# Editing an antibody against a flavin reductase family protein

The target is a flavin reductase family protein from Chloroflexota: MTSDSPAIDPRHFRDVAGSFATGVTVVTTHDDEHGPHGMTANAVSSLSLDPTLFLVCVEIHAGSFEAMERAGGFAVNMLAADQEDVSRFFAQRNDPDDPMGSHGWTMSDGGSPLLDGALAWVDCRTHSVLDGGDHKIFVGEVTGCEVARPDADPLLFFRGRYRAIVAEAE

The starting antibody Fv (each chain numbered sequentially, with heavy residues marked H:, light residues L: and target residues unprefixed): VH: EVQLVESGGNLVQPGGSLRLSCEVSGFPVSEYAMSWVRQAPGQGLEWLSIIYRTGLIFYAESVKDRFTISRPDSKNTLYLQMNSLRAEDTGTYFCARFLIGLFYGMDVWGQGTTVTVSS VL: DIQMTQSPSSLSASVGDRVTITCQASQDIGSYLNWYQQKPGKAPKLLIYGASNLQTGVSSKFSGSGSGTHFTLTISSLQPEDIATYYCQQDKDSPSSFGGGTKVEIK

Folding the sequences together gives this model.
Amino acid sequence: MTSDSPAIDPRHFRDVAGSFATGVTVVTTHDDEHGPHGMTANAVSSLSLDPTLFLVCVEIHAGSFEAMERAGGFAVNMLAADQEDVSRFFAQRNDPDDPMGSHGWTMSDGGSPLLDGALAWVDCRTHSVLDGGDHKIFVGEVTGCEVARPDADPLLFFRGRYRAIVAEAE
Amino acid sequence: EVQLVESGGNLVQPGGSLRLSCEVSGFPVSEYAMSWVRQAPGQGLEWLSIIYRTGLIFYAESVKDRFTISRPDSKNTLYLQMNSLRAEDTGTYFCARFLIGLFYGMDVWGQGTTVTVSS
Amino acid sequence: DIQMTQSPSSLSASVGDRVTITCQASQDIGSYLNWYQQKPGKAPKLLIYGASNLQTGVSSKFSGSGSGTHFTLTISSLQPEDIATYYCQQDKDSPSSFGGGTKVEIK
């Protein structure tokens, strides 16, 4: 973005970026003073195999940002196809007195909530936080991970809509 | 504590000019996309303009070339300069802040300031 | 520009009724649609963003659904405090645009 280049409309860029189909996650964190927190996210990626790193992009003015900074760790809960309701609940700004709603979870060894029914999860200790415009990039060192439901299909997001995998033919 | 307060609405003759102000408290105006929206008496909402964090600006066709949105860094204030005013510009003018993220909902609004264009 | 058509333009219903308001886009807007409530003499208030996400502090009696070109706002049990005009707004393009509004009253 320079004075010599055409500026890109953020809504146009969002539309183009939405052509990159993703899974859907809920990023969870916890601290002793404020309790658990979760947010739906698809701006996530594995980053490195050696060391094992994962990243999450978080809005700088969201309550999720403050929660993640305080906690020093987070889990990435990859949602299964039957968890669209979980995705919708954590995509909204929830009441601080009911941050997890009726959705069940257990604490990881690293101190982050692991959502019941998740397809897979990655547990992280925060390694670094990088600037990213209106977001920050939280880079997590992976301290635990599991494929909890190896036979379940993922929840997908493509062009602003939830999508499903087409089953393989025999 | 987040608040938007519009001012500068007045009675003005057709062809005249007016500058609206939106004083912002509780957040830096430069860190959010911001808009002006108007509502003619008894009518619906009409989006007028947006300024993004980067300073990129869009206008509705109805006000393009007559209205200018701005937010000088020194004042934590959003402005709307309105020139060549017409009777159909009469209405209540709101400023609004957008959510950050995938969806650009307007989550904070001022109470509005009234502009009347009458000969 | 993307044109948004709301229907009905007004409605009356009894206390406790389930109320549905529709919004149609002139082209596919994905889930980039917001719903606002405006009470007389007041500023609009965001209810739903991204077609179905409930804004903080908004009652769960409000819900949104749809994608593409057809969207609905539902009030599960209408109460006197829900008397207002409701607007949809497309969030796909700059410039943005609002629907014409739906005025909701109690009979």

All structures and effects described here are computed predictions, and none has been checked by experiment.

## Design 1: H:L99D and L:D91N

H:L99D changes a leucine with no stable contact, and L:D91N neutralizes an aspartate that forms salt bridges with the target's R11 and R14. The pair is predicted to be harmless but no improvement, so the starting antibody remains the running best.

H:D99 gains a salt bridge to R93, while L:N91 holds R11 and R14 through hydrogen bonds only. Charge pairing gained in one place may offset that lost in another.

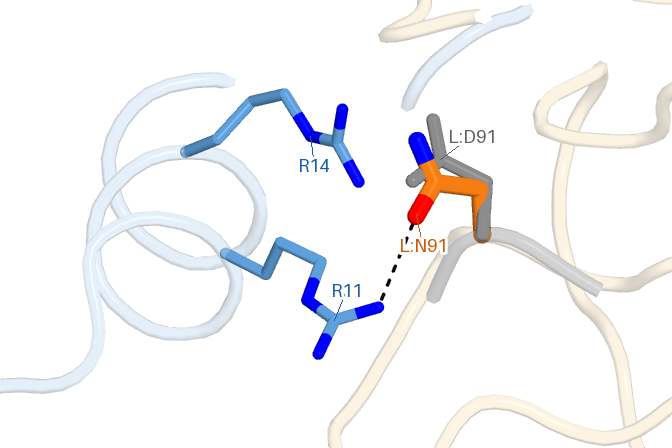
L:D91N beside R11 and R14, with the old side chain gray, the new one orange and target residues blue. Each close-up shows one of several predicted models, with close polar atoms joined by dashes; the discussion ignores those that don't recur across predictions.

## Design 2: L:D91E and L:K92Y

L:D91E lengthens the acid paired with R11 and R14, and L:K92Y replaces the lysine paired with D15. The design comes out about level in the prediction and is not kept.

L:E91 retains the salt bridge to R14 but not to R11, and L:Y92 rests against D15. New hydrogen bonds from the heavy chain to D9 and E59 may make up the difference.

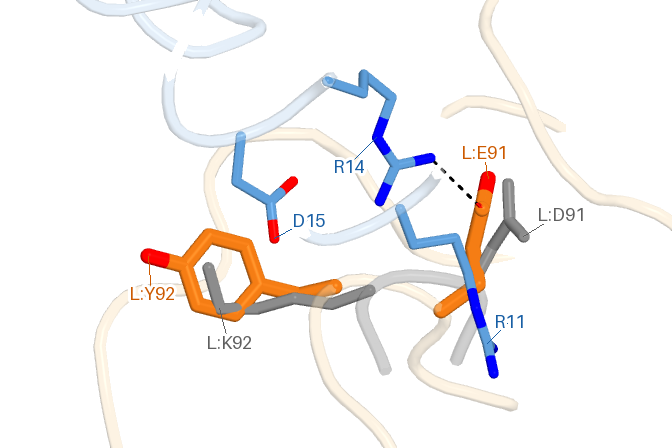
L:D91E and L:K92Y with R11, R14 and D15.

## Design 3: H:L102Q, L:D28W, L:D91Y and L:D93W

H:L102Q makes a leucine lying against R14 and F157 polar. The other edits put aromatic rings in place of acids: L:D28 pairs with R161, L:D91 pairs with R11 and R14, and L:D93 grazes R11. Together they are predicted to be very harmful.

The antibody can no longer be placed reliably, so its new contacts are unknown. Stripping acids from a surface that faces arginines is a plausible cause.

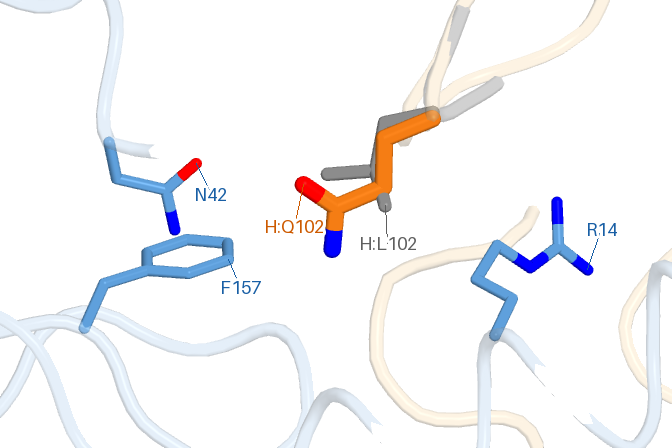
H:L102Q laid onto the earlier design's pose, near R14, N42 and F157.

## Design 4: H:Y32H and H:Y52N

Two tyrosines give way to smaller polar residues. H:Y32 leans on H61, while H:Y52 lies against P10 and hydrogen-bonds to R11. The prediction is essentially unchanged, and the running best stands.

H:N52 still meets P10 but loses the bond to R11, and both H:H32 and H:E31 give up their interactions with H61. A new salt bridge between H:R53 and D134 may compensate.

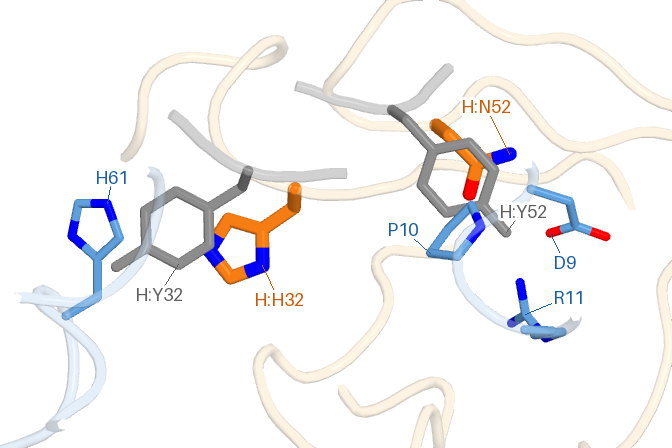
H:Y52N and H:Y32H with D9, P10, R11 and H61.

## Design 5: H:Y104F, L:G30F, L:T56V and L:K92D

H:Y104F removes the hydroxyl from a ring lying against R11. L:G30F adds a ring where glycine skims R159, G160 and R161, and L:T56V makes a faint contact with R93 nonpolar. L:K92D reverses the charge paired with D15. This design comes out ahead in the prediction, and all four edits enter the running best.

H:F104 now contacts P10, R11 and R14, L:F30 covers D15 and R159, and L:V56 sits against R93. Arginine offers a hydrocarbon stem and a flat face as well as a charge, so it can suit nonpolar partners. The added packing probably outweighs any repulsion between L:D92 and D15, although no single edit can be credited.

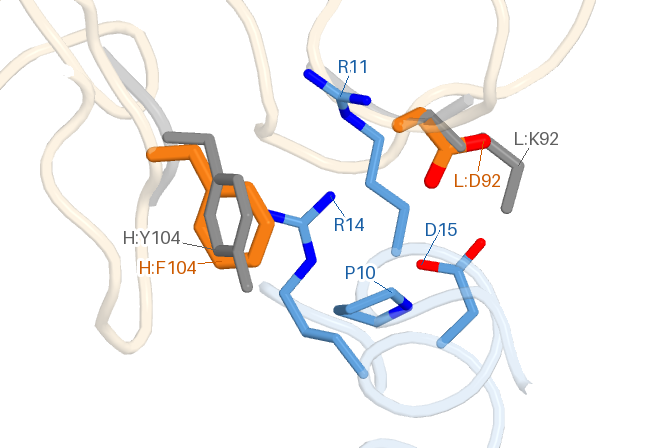
H:Y104F and L:K92D with P10, R11, R14 and D15.

## Design 6: H:Y32V, H:Y52D, L:D92N and L:S96T

The heavy-chain edits remove the H:Y32 ring, hydrogen-bonded to H61, and the H:Y52 ring at P10. L:D92N neutralizes the acid near D15, and L:S96T enlarges a residue just within reach of R11. The design falls far behind in the prediction.

No dependable arrangement of the complex emerges. Both tyrosines were replaceable in design 4, so the particular substitutes may matter: an aspartate at H:52, for example, could be repelled by D9.

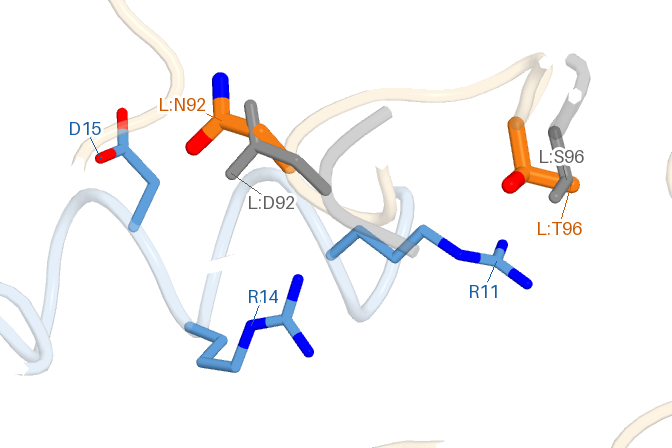
L:D92N and L:S96T near R11, R14 and D15.

## Design 7: H:Y32N, L:V56Q, L:D91W and L:S94Y

Amides replace H:Y32 at H61 and L:V56 at R93. Large rings replace L:D91, the partner of R11 and R14, and L:S94, which hydrogen-bonds to D9 and R11. The combination is predicted to be harmful.

Both amides keep their partners, and L:Y94 still bonds to D9. L:W91 keeps the backbone hydrogen bond to R14 but cannot form salt bridges. Their loss may matter more than in design 1 because bulk is added and no new charge pair compensates.

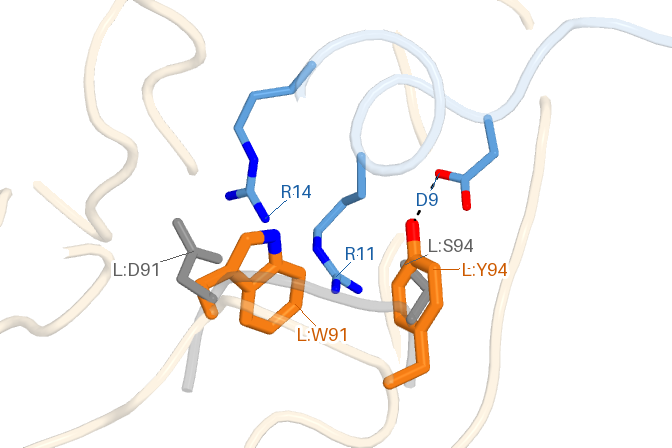
L:S94Y and L:D91W with D9, R11 and R14.

## Design 8: H:F98D and L:D92K

H:F98D puts an acid where phenylalanine brushes R11, and L:D92K restores lysine in place of the acid near D15. In the prediction, this design roughly ties with the running best, which is retained.

H:D98 forms a salt bridge with R11, as does L:K92 with D15. However, H:L102 slips off F157 and H:F104 off R11, so lost packing may cancel the better charge match.

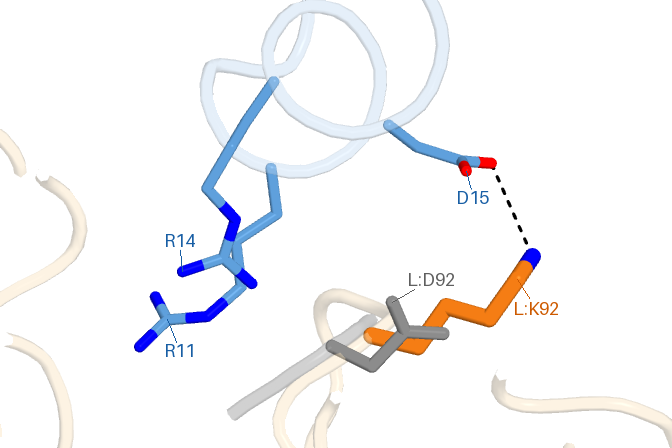
L:D92K with R11, R14 and D15.

## Design 9: H:Y32D, H:L102V, L:Y32R and L:S52G

These edits alter H:Y32 at H61, H:L102 at F157, L:Y32 at R14, and L:S52, which hydrogen-bonds to R88. The predicted effect is severely harmful.

The modelled complex is too uncertain to read contacts from. An arginine at L:32 would plausibly repel R14, while valine shortens the reach of H:102 and glycine has no hydroxyl to offer R88.

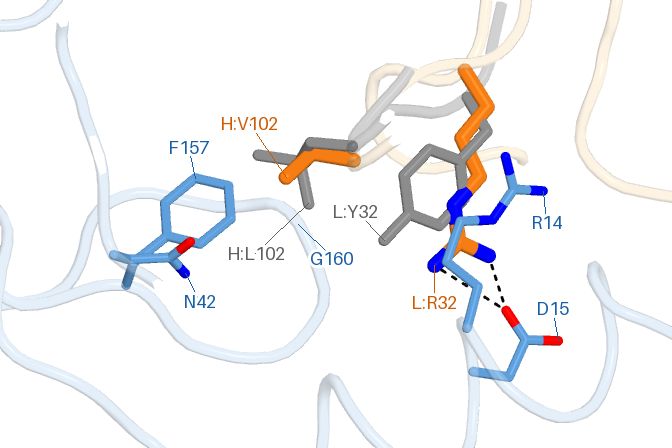
L:Y32R and H:L102V near R14, D15, F157 and G160.

## Design 10: H:I100H and H:L102W

H:I100H introduces a polar ring where isoleucine only grazes E59 and D134. H:L102W enlarges the leucine that meets F157. The pair is predicted to be helpful, and the design becomes the running best.

H:H100 lies against E59 and hydrogen-bonds to H61, as H:Y32 loses its hold there. H:W102 spreads across R14, A17 and G18, with a backbone hydrogen bond to R14. Alanine and glycine leave room on a helix for a broad ring, which may explain part of the gain.

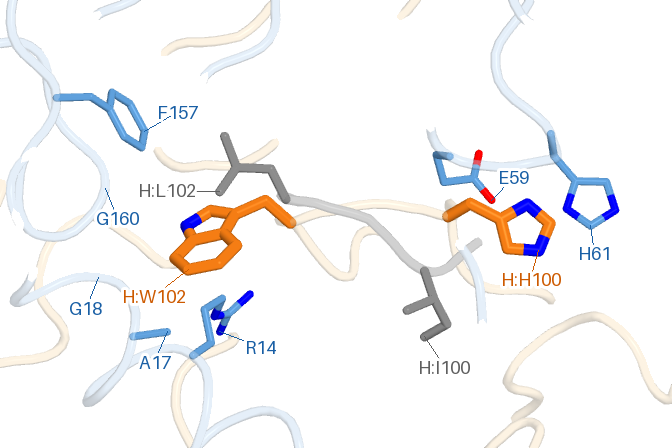
H:L102W and H:I100H with R14, A17, G18, E59 and H61.

## Design 11: H:Y32D, H:G101E, L:Y32W and L:Y49N

H:Y32D changes a residue now marginal to H61, while H:G101E and L:Y49N affect positions without stable contacts. L:Y32W enlarges the ring against R14 and G160. The design comes out behind in the prediction.

The new acids hardly engage the target, and L:N49 makes no lasting contact. L:W32 stays on R14 and bonds to D15, but the salt bridge between L:D91 and R14 disappears. The larger ring may disturb how that arginine is held.

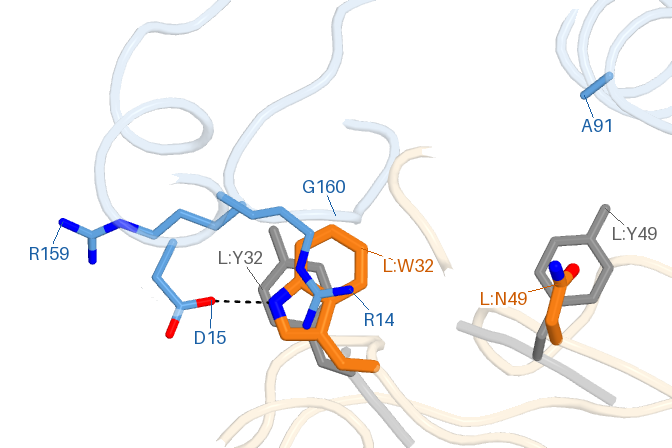
L:Y32W and L:Y49N with R14, D15, A91 and G160.

## Design 12: H:E31D and H:G105S

H:E31D shortens an acid hydrogen-bonded to H61, and H:G105S adds a side chain where glycine has no regular partner. The edits are predicted to be harmless, without benefit, and are not carried forward.

H:D31 touches H61 but no longer bonds to it. H:S105 gains a hydrogen bond to R93, and others form to E59. The loss and the gains may balance.

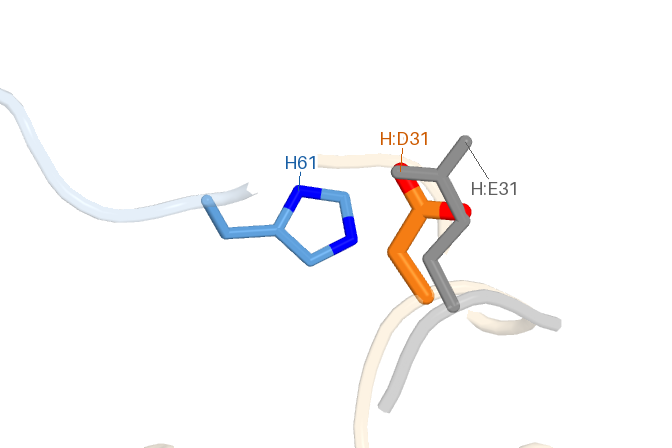
H:E31D beside H61.

## Design 13: H:W102L and L:D92K

Both edits restore starting residues, replacing the tryptophan over R14, A17 and G18 and the aspartate near D15. The reversal is predicted to be harmful.

L:K92 regains its salt bridge to D15, but H:L102 keeps only R14, and L:S94 loses a backbone hydrogen bond to D9. Since L:D92K was tolerated in design 8, the missing tryptophan is the likelier cause, though neither edit is tested alone.

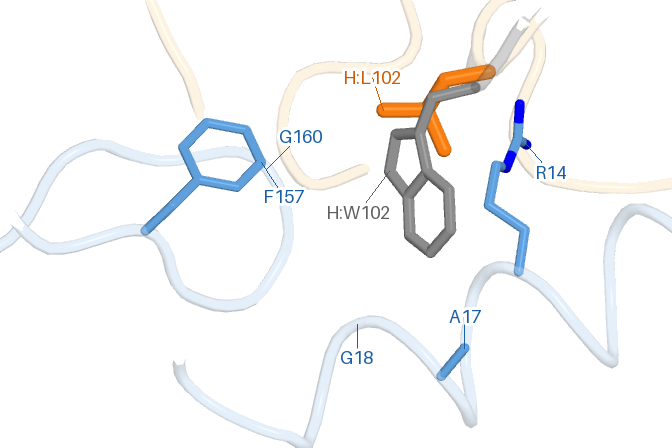
H:W102L with R14, A17, G18 and F157.

## Design 14: H:Y52L and L:Y32F

H:Y52L replaces the tyrosine that touches P10 and bonds to R11. L:Y32F takes the hydroxyl from the ring against R14 and G160. This design comes out far behind in the prediction.

H:L52 keeps only P10 and L:F32 only R14, while contacts elsewhere with D9, P10 and A17 are lost. Design 4 tolerated losing the same bond to R11, which casts suspicion on the L:Y32 hydroxyl or the combination. The contacts do not fully explain so large a drop.

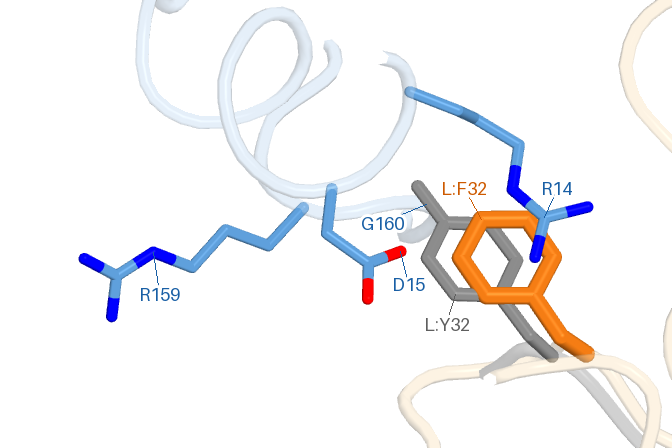
L:Y32F with R14, D15, R159 and G160.

## Design 15: H:E31N and H:F58V

H:E31N swaps the acid bonded to H61 for a shorter amide, and H:F58V removes the ring lying against D9. The prediction puts the design behind the running best.

H:N31 touches H61 without a hydrogen bond, and H:V58 has no stable contact. The bond to H61 was also lost in design 12, but here nothing new appears, and the weaker hold on D9 probably adds to the cost.

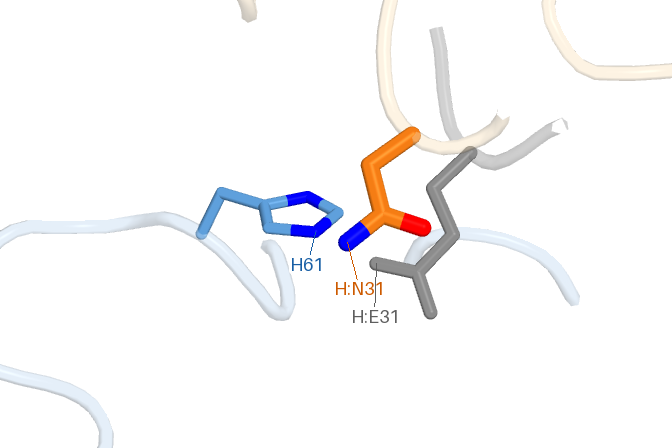
H:E31N beside H61.

## Design 16: H:F98D and H:G105S

H:F98D again replaces the phenylalanine at the edge of R11, and H:G105S the glycine with no stable contact. Together they come out ahead in the prediction, and both are kept.

H:D98 forms a salt bridge with R11, while H:S105 and the backbone of H:F103 hydrogen-bond to R93. Each edit appeared earlier in a design that came out level. Their companions in those designs may have masked a benefit, or the two may need each other.

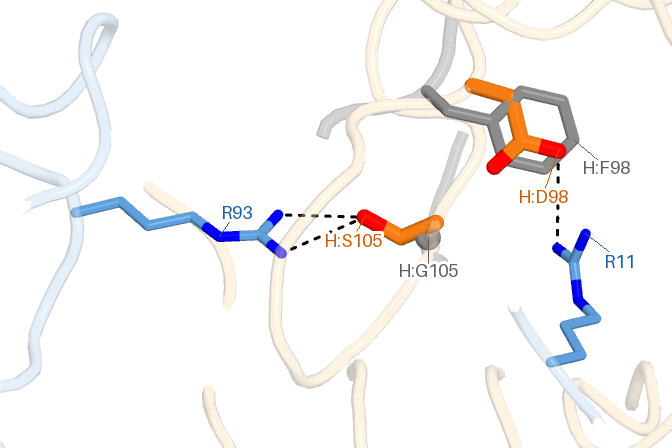
H:F98D and H:G105S with R11 and R93.

## The resulting antibody

Design 16 is the best overall and comes out far ahead of the start in the prediction, with moderate confidence in its modelled interface. It carries H:F98D, H:I100H, H:L102W, H:Y104F, H:G105S, L:G30F, L:T56V and L:K92D.

Its sequence is: VH: EVQLVESGGNLVQPGGSLRLSCEVSGFPVSEYAMSWVRQAPGQGLEWLSIIYRTGLIFYAESVKDRFTISRPDSKNTLYLQMNSLRAEDTGTYFCARDLHGWFFSMDVWGQGTTVTVSS VL: DIQMTQSPSSLSASVGDRVTITCQASQDIFSYLNWYQQKPGKAPKLLIYGASNLQVGVSSKFSGSGSGTHFTLTISSLQPEDIATYYCQQDDDSPSSFGGGTKVEIK

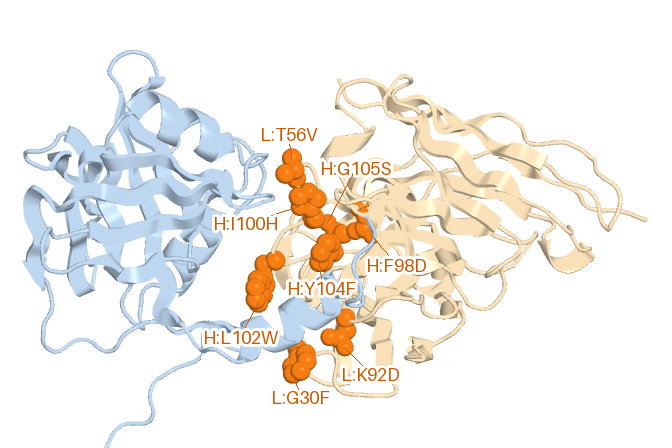
The whole final complex, with the target pale blue, the antibody pale orange and side chains that differ from the start as orange spheres.

## What this target wants from a binder

The predictions favor surrounding R11 and R14 with both acids and rings. L:D91 and H:D98 supply the charge, while H:Y52, H:F104 and L:Y32 supply aromatic surface and H:W102 extends it over A17, G18 and F157.

Around this center, they favor hydrogen-bonding side chains at H:31 and H:100 for H61 and E59, a small hydroxyl at H:105 and a nonpolar residue at L:56 for R93, and rings at L:30 for R159 and H:58 for D9. These preferences are inferred from grouped edits.

The predictions disfavor designs with a bulky aromatic at L:91, a smaller residue at H:102, or a replacement for tyrosine at L:32. Not every charge needs matching: designs that restore the salt bridge from L:92 to D15 but lose packing elsewhere bring no predicted gain.